Mutating a nanobody against a Lokiarchaeum protein

The target was a bacterial Ig-like domain-containing protein from Lokiarchaeum sp.

Target sequence: MKDIVNPAIIIYLPLEDGIFGNTPPGFNISITEVNLDSTWYTIQGNVTQYPLTGTIGTIDQDAWNAALEGQITIIFYAQDRAGNIGTETVIVIKRIPSQPSIPGYNMYLLYGIVFIGLIITLQKKHKS

Starting nanobody, numbered sequentially along the chain: EVQLVESGGGLVQAGGSLRLSCVASGIINDNIPLAWYRQPPGNERDWVATIVKDKITYADSVKGRFTVSRDNAKNTLYLQMNSLEPEDTATYYCWDDLRRIWGQGTLVTVSS

The predicted pose of the binder on its target:
């Protein structure tokens, strides 16, 4: 095959619209390219690039923790040595299971602590 | 090098509409993931919407009110904002996820 064809990516896992809680999705992909140079992924709401060390793995836990509940777009990239770039995406759903009410305990305080920590982290990145 | 330039921001009454444009100085195509972010005054930059190929996702706060589209022939990303609320007041940025570049931003102010 001649140079100028973008690398091809197929996402086997995670499945489209798969539902995940606190544990990040695992991934299983294939990349077709004879002159592969680099591979990485990004996750919506986070501009950091996460290098792939293999075609099977798990989405970074810190990136997953920072994502809000709802639809999450994960974008996989592959670049060949000629600079051609292939992309492929999957949309998953992050949903934290409901926690039971505990007498004398404030569930909003627990979620408020997590939310405050995220805000502080994002504010620190913004000021950089 | 590629640059992104947003436009279309301004002052609008609650319930109104605005259409933002983000023009790229280089080629954008379906493989280039593009996004809209916004930064409310005194707050951090929040994700609004992403488009790549045929997939579009929206933050829950804007679903049903905002629509993203792209015109690859014009190297332009659009954000149609309807039913605007004061909470939508922010500087809106476009983001090219492949090239890792931000636009300069366009201010949207929604008055009550």
């Amino acid at each position: 095959m001649k140079d100028i064809v973008n690398p091809a990516i197929i996402i086997y896992l995670p499945l489209e619209d798969g539902i995940f809680g606190n544990t990040p999705p695992g991934f299983n992909i294939s990349i077709t390219e004879v002159n592969l140079d680099s591979t990485w992924y990004t996750i919506q709401g986070n501009v950091t690039q996460y290098p792939l060390t293999g075609t099977i793995g798990t989405i970074d836990q810190d990136a997953w923790n920072a994502a809000l509940e709802g639809q999450i777009t994960i974008i996989f990239y592959a670049q060949d040595r000629a600079g051609n770039i292939g992309t492929e995406t999957v949309i998953v759903i992050k949903r934290i299971p409901s926690q039971p009410s505990i007498p004398g305990y404030n569930m909003y305080l627990l979620y408020g602590i997590v939310f405050i920590g995220l805000i502080i982290t994002l504010q620190k990145k913004h000021k950089s | 090098e590629v640059q992104l330039v947003e436009s279309g921001g301004g002052l609008v009454q609650a319930g109104g509409s605005l259409r933002l444009s983000c023009v790229a100085s280089g080629i954008i195509n379906d493989n280039i993931p593009l996004a809209w972010y916004r930064q409310p005054p005194g707050n951090e930059r929040d994700w609004v919407a992403t488009i790549v190929k045929d997939k579009i996702t929206y933050a829950d706060s804007v679903k049903g009110r905002f629509t993203v589209s792209r015109d690859n022939a014009k190297n332009t990303l659009y954000l149609q904002m309807n039913s605007l609320e004061p909470e939508d007041t922010a500087t809106y940025y476009c983001w090219d996820d492949l090239r890792r570049i931000w636009g300069q931003g366009t201010l949207v102010t929604v008055s009550s």

All structures and effects described here were predicted by computation, not measured, and real binding may differ.

The first round put lysine in place of Asn31 in the binder's CDR1, where both backbone and side chain had hydrogen-bonded to target Thr87. The variant showed essentially no change in predicted affinity. Lys31 kept only the backbone bond, and binder Tyr37 lost its bond to the backbone of target Gly45. Neither loss seemed to matter much, and the starting design remained the parent sequence.

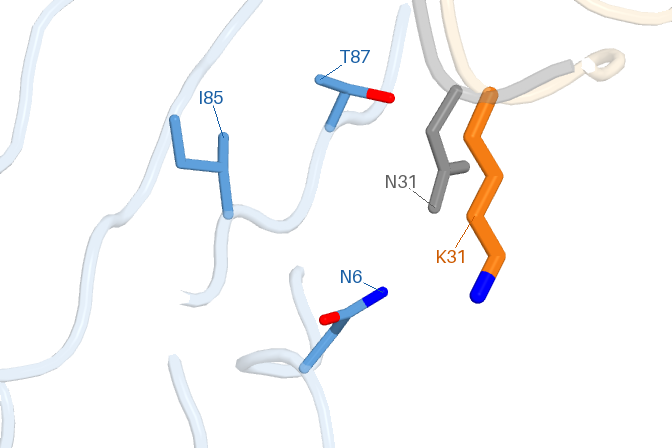
Lysine in place of binder Asn31 near target Asn6, Ile85 and Thr87, with the old side chain gray, the new one orange and target residues blue. Here and below, any dashes link polar atoms that lie close in one sampled model; some don't hold up in repeat predictions, and the text doesn't count them.

Next came phenylalanine in place of Lys53 in CDR2. The lysine had formed a salt bridge with target Glu88 and a hydrogen bond to the backbone of target Thr87. Modeling suggested that the binder lost affinity. It adopted a different pose, with Phe53 against target Leu110. A phenyl ring can supply neither polar interaction, which probably weakened the original arrangement. Lys53 stayed.

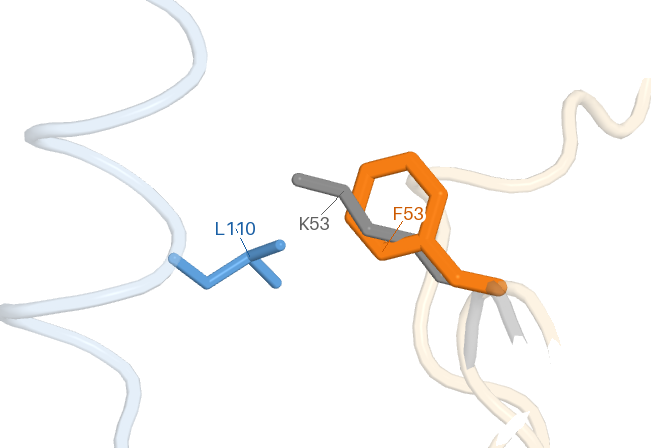
Phenylalanine in place of binder Lys53 with target Leu110, the old binder superimposed on the new pose.

Isoleucine in place of Asn31 was then examined, at the CDR1 residue bonded to target Thr87. Predicted binding was essentially unaffected. Ile31, like the lysine before it, kept just the backbone bond, suggesting that the asparagine's amide contributed little. The mutation was not carried forward.

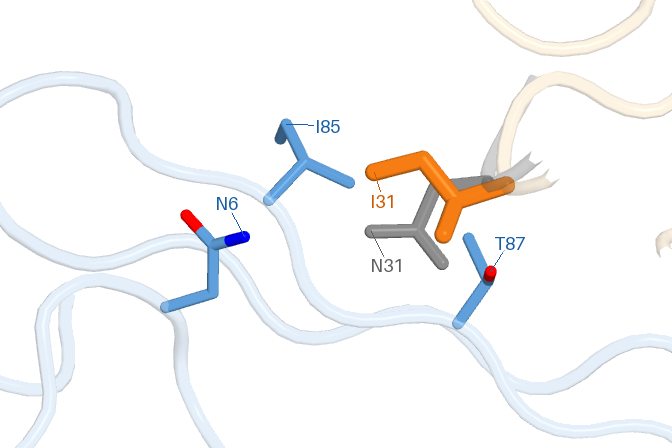
Isoleucine in place of binder Asn31, with target Asn6, Ile85 and Thr87.

Arginine in place of Lys53 altered the binder's contact with target Thr87 and Glu88. According to the model, it likely left complex formation unaffected. Arg53 preserved the salt bridge and the bond to the Thr87 backbone, and also bonded to that threonine's side chain. Either positive residue apparently sufficed, and the parent sequence kept its lysine.

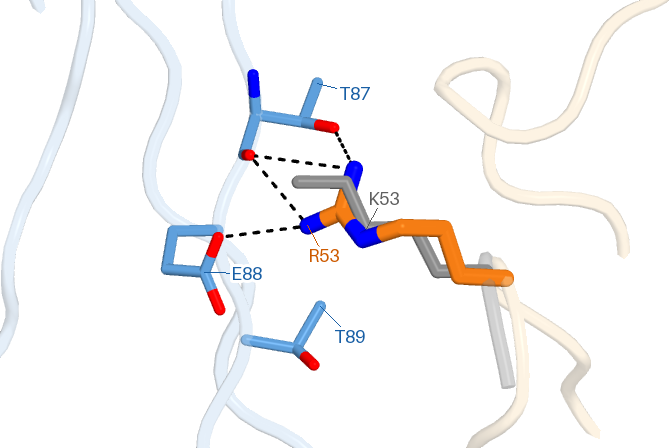
Arginine in place of binder Lys53, with target Thr87, Glu88 and Thr89.

The fifth round moved to CDR3, with isoleucine in place of Arg100. The arginine had lain against target Val47 and Gln49 and hydrogen-bonded to the Val47 backbone. The mutation was predicted to make the binder far less potent at binding than the parent sequence. Ile100 touched only Gln49, presumably because a short hydrocarbon side chain offered neither the reach nor the hydrogen bond donor. It was discarded.

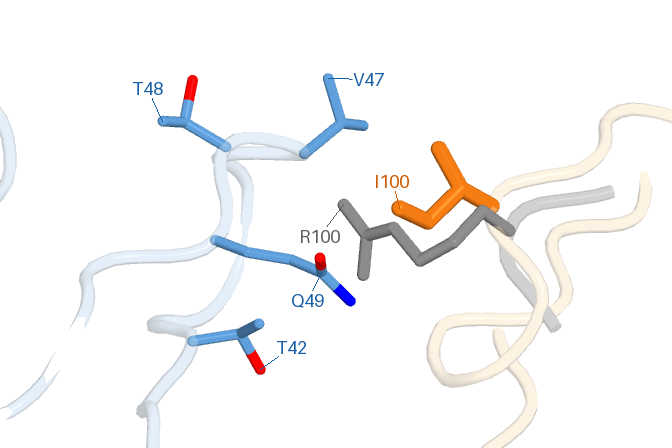
Isoleucine in place of binder Arg100, with target Thr42, Val47, Thr48 and Gln49.

Tyrosine in place of Thr57 changed a CDR2 residue that had hydrogen-bonded to target Gln44 and Thr73 and rested on Ile91. This variant registered a large loss in computed affinity. The model could not place the binder reliably, so no new contacts could be read. The ring may have been too bulky for the site, and it was not adopted.

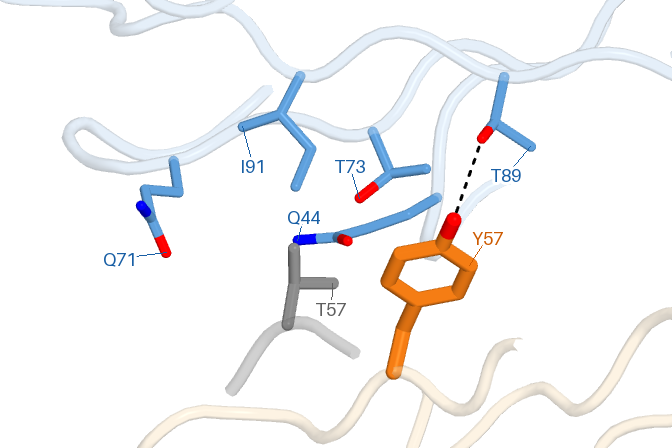
Tyrosine in place of binder Thr57, with target Gln44, Gln71, Thr73, Thr89 and Ile91.

Tyrosine in place of Lys55, also in CDR2, followed. The lysine had made a salt bridge with target Glu16, bonded to the backbone and side chain of Thr89, and leaned on Ile91. Modeling suggested that the binder lost a great deal of affinity. Its position on the target became uncertain. Lysine, with a hydrocarbon stem and a charged tip, plausibly served both the greasy and the acidic neighbor in a way tyrosine could not. Lys55 stayed.

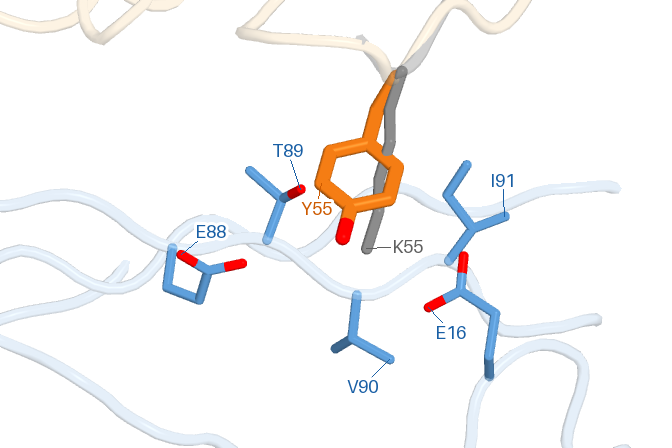
Tyrosine in place of binder Lys55, superimposed on the earlier design's pose, with target Glu16, Glu88, Thr89, Val90 and Ile91.

The eighth round examined tyrosine in place of Arg100, the binder residue lying along target Val47 and Gln49. Predicted binding was greatly diminished. Yet Tyr100 touched both residues and still bonded to the Val47 backbone, so the contacts did not explain the result. Arginine's charge or flexibility may have mattered, and it was retained.

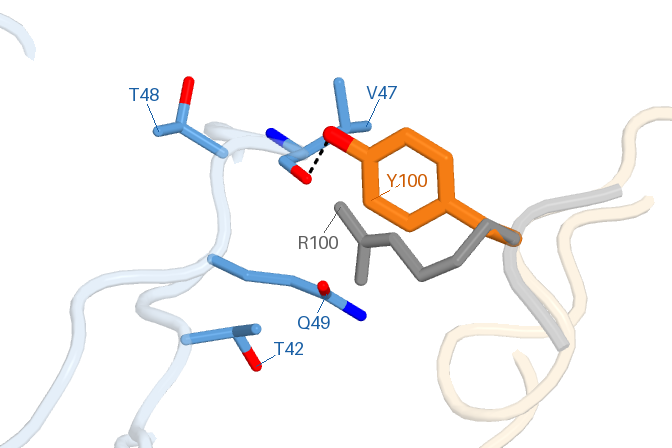
Tyrosine in place of binder Arg100, with target Thr42, Val47, Thr48 and Gln49.

Serine in place of Thr57 removed a methyl group from the binder residue contacting target Gln44, Thr73 and Ile91. In the model, this likely favored complex formation. Ser57 kept the bond to Thr73, gave up the other contacts and settled against target Gln71. The backbone of binder Tyr58 gained a bond to Gln71, while binder Lys63 exchanged its bond to that glutamine for packing. Binder Lys55 shifted its packing from Ile91 to Thr89. The smaller side chain perhaps let this stretch of backbone sit closer to the target. This variant became the parent sequence.

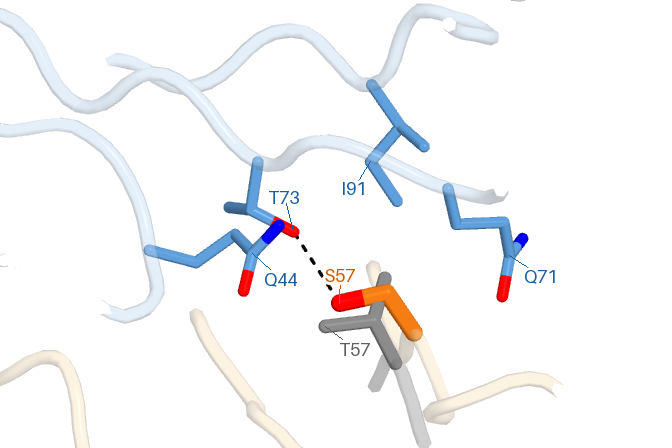
Serine in place of binder Thr57, with target Gln44, Gln71, Thr73 and Ile91.

Lysine in place of Arg100 conserved the binder's positive charge beside target Val47 and Gln49. The prediction was for a less potent binder than the new parent sequence. Lys100 touched Gln49 but lost both the packing on Val47 and the bond to its backbone. Charge alone was apparently not enough, and since tyrosine had kept the contacts without the charge, the site may have needed both. Arg100 stayed.

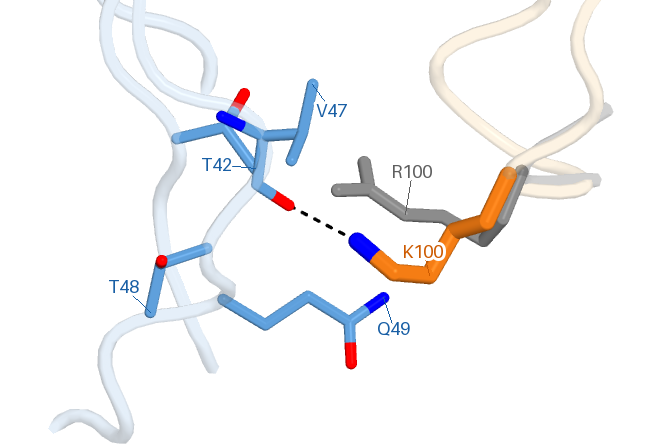
Lysine in place of binder Arg100, with target Thr42, Val47, Thr48 and Gln49.

The eleventh round put threonine in place of Val52, a CDR2 residue that in the parent sequence rested on target Ile75. The variant showed a gain in predicted affinity. Thr52 touched both Ile75 and Thr89, and binder Lys55 regained contact with Ile91. However, binder Asn31 lost its backbone bond to Thr87, and binder Asp54 came near the like charge of target Glu88. Threonine resembles valine in shape but is more polar, which may have suited a surface of isoleucine and threonine, although no new hydrogen bond appeared. The mutation joined Ser57 in the parent sequence.

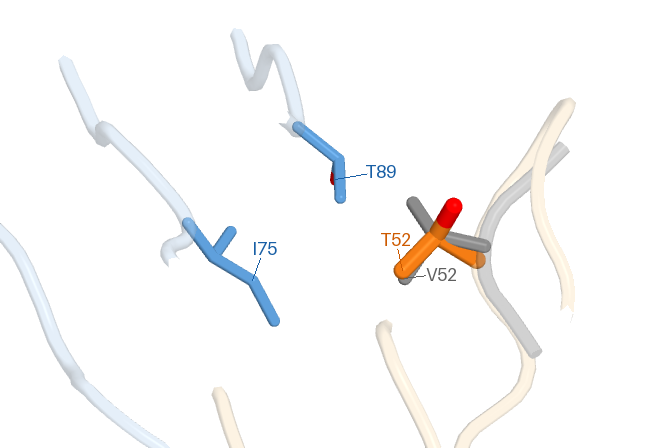
Threonine in place of binder Val52, with target Ile75 and Thr89.

Tryptophan in place of Tyr58 enlarged a CDR2 residue whose backbone bonded to target Gln71. Modeling suggested that the binder retained about the same affinity. Trp58 made the same bond, and because that contact used the main chain, the choice of ring probably mattered little. The tyrosine was kept.

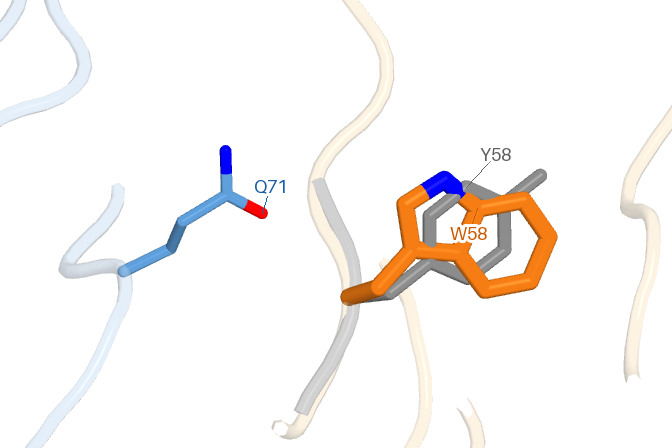
Tryptophan in place of binder Tyr58, with target Gln71.

Leucine in place of Ser57 was examined next. The binder's serine by then lay against target Gln71 and Ile91 and bonded to Thr73. Computed binding was sharply diminished. Leu57 contacted only Ile91, binder Tyr58 lost its bond to Gln71, and binder Lys55 no longer packed against Glu16. Together with the tyrosine result, this suggested a tight site suited to a small hydroxyl-bearing residue. Ser57 stayed.

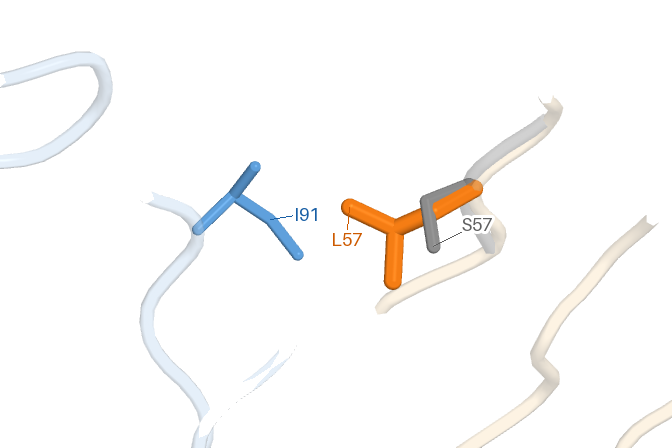
Leucine in place of binder Ser57 with target Ile91, the old binder superimposed on the new pose.

Asparagine in place of Asp54 neutralized the CDR2 residue sitting near negatively charged target Glu88. By the prediction, it likely left complex formation unaffected. Asn54 turned the apparent repulsion into a hydrogen bond with Glu88, but to no clear benefit, perhaps because the binder's adjacent lysines already offset the charge. The parent sequence was unchanged.

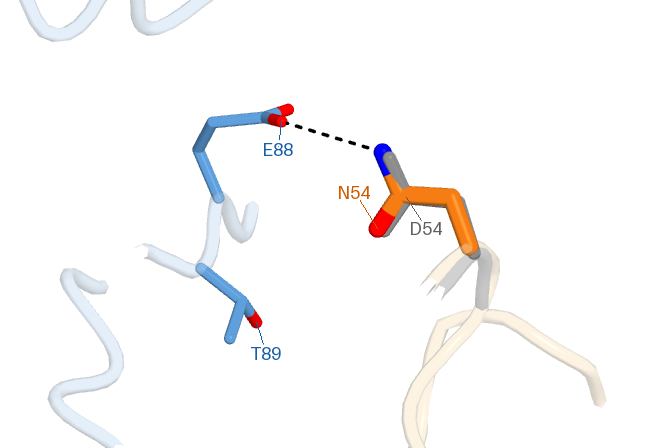
Asparagine in place of binder Asp54, with target Glu88 and Thr89.

Isoleucine in place of Lys53 returned to the binder residue paired with target Glu88 and the Thr87 backbone. The model indicated that it could render the binder less potent at binding. Ile53 merely grazed Thr87 and had no salt bridge. With phenylalanine also unfavorable and arginine tolerated, the position seemed to call for a long, positive side chain. Lys53 stayed.

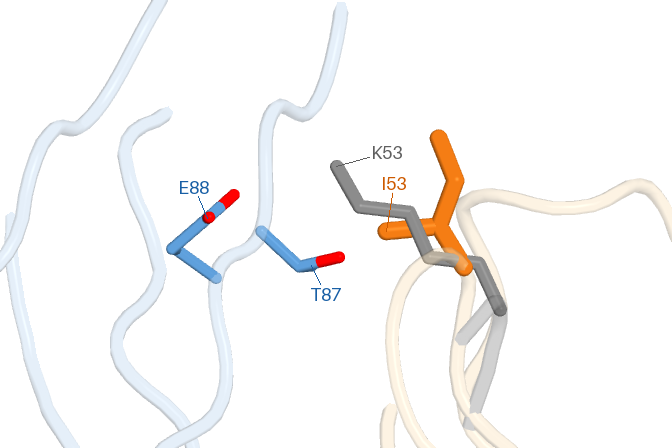
Isoleucine in place of binder Lys53, with target Thr87 and Glu88.

The sixteenth round put glycine in place of Asp97 in CDR3. The aspartate had hydrogen-bonded to target Thr42 and Tyr77 and packed against the former. The variant showed a loss in predicted affinity. Gly97 only brushed Tyr77, so the likely cause was removal of the carboxylate that had linked the target's hydroxyls. The mutation was dropped.

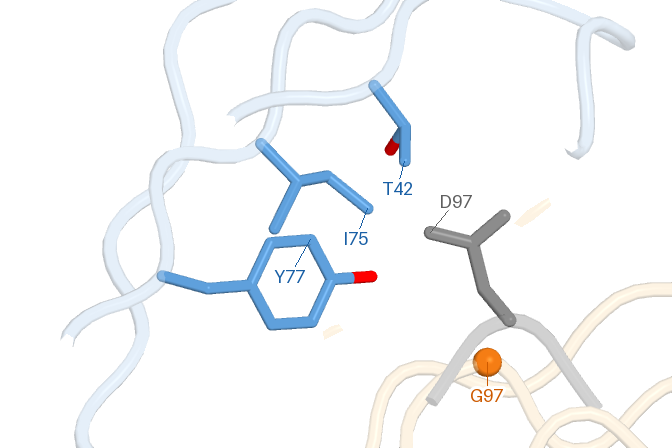
Glycine in place of binder Asp97, with target Thr42, Ile75 and Tyr77.

Glutamine in place of Asp97 offered target Thr42 and Tyr77 a longer, neutral partner. Modeling suggested that the binder lost much of its affinity. Gln97 bonded to Thr42 alone. It fared worse than glycine, perhaps because it both missed Tyr77 and had extra length to accommodate. Asp97 stayed.

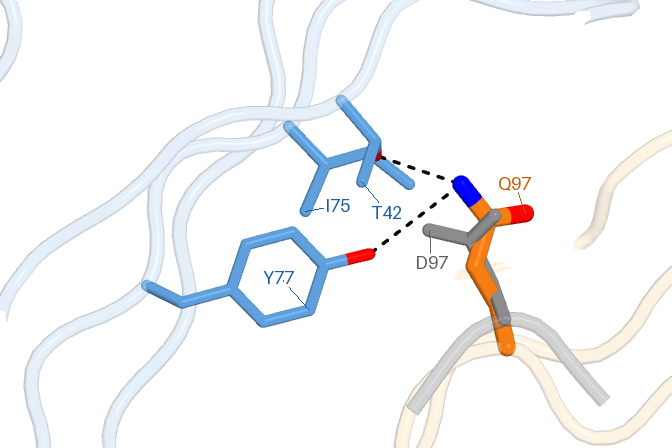
Glutamine in place of binder Asp97, with target Thr42, Ile75 and Tyr77.

The best design overall therefore carried threonine in place of Val52 and serine in place of Thr57. Its interface was modeled with confidence, and its predicted binding was far better than that of the starting design.

Final sequence: EVQLVESGGGLVQAGGSLRLSCVASGIINDNIPLAWYRQPPGNERDWVATITKDKISYADSVKGRFTVSRDNAKNTLYLQMNSLEPEDTATYYCWDDLRRIWGQGTLVTVSS

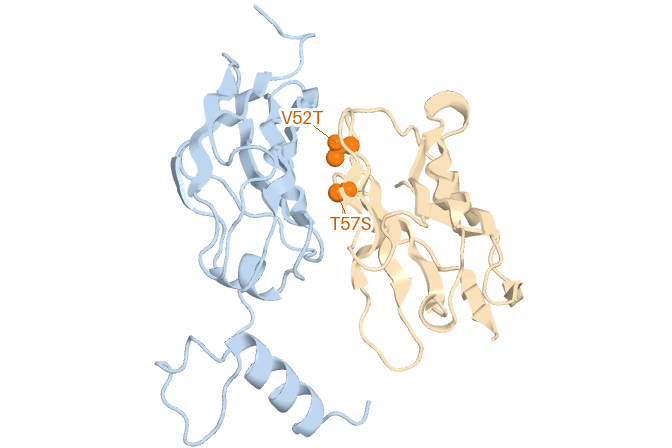
The whole final complex, with the target pale blue, the binder pale orange and the side chains of binder Thr52 and Ser57 as orange spheres.

The predictions favored a binder anchored through CDR2 and CDR3. In CDR2, they favored lysine or arginine at position 53 for target Glu88 and the Thr87 backbone, and lysine at 55 for target Glu16, Thr89 and Ile91. They preferred small hydroxyl-bearing residues nearby: threonine at 52 over target Ile75 and Thr89, and serine at 57 by target Gln71 and Thr73. In CDR3, they favored aspartate at 97 between target Thr42 and Tyr77, and arginine at 100 along target Val47 and Gln49.

Binder Pro33 and Leu98 covered the patch around target Tyr77, and binder Tyr37, Trp47, Trp95 and Trp102 met the target loop from Gln44 to Val47, but none of these was varied. Binder positions 31, 54 and 58 tolerated the substitutions tried. The predictions disfavored bulk at 57, hydrophobic or aromatic replacements for the lysines at 53 and 55, and every tested substitute for Asp97 or Arg100, even those that kept the charge or the contacts.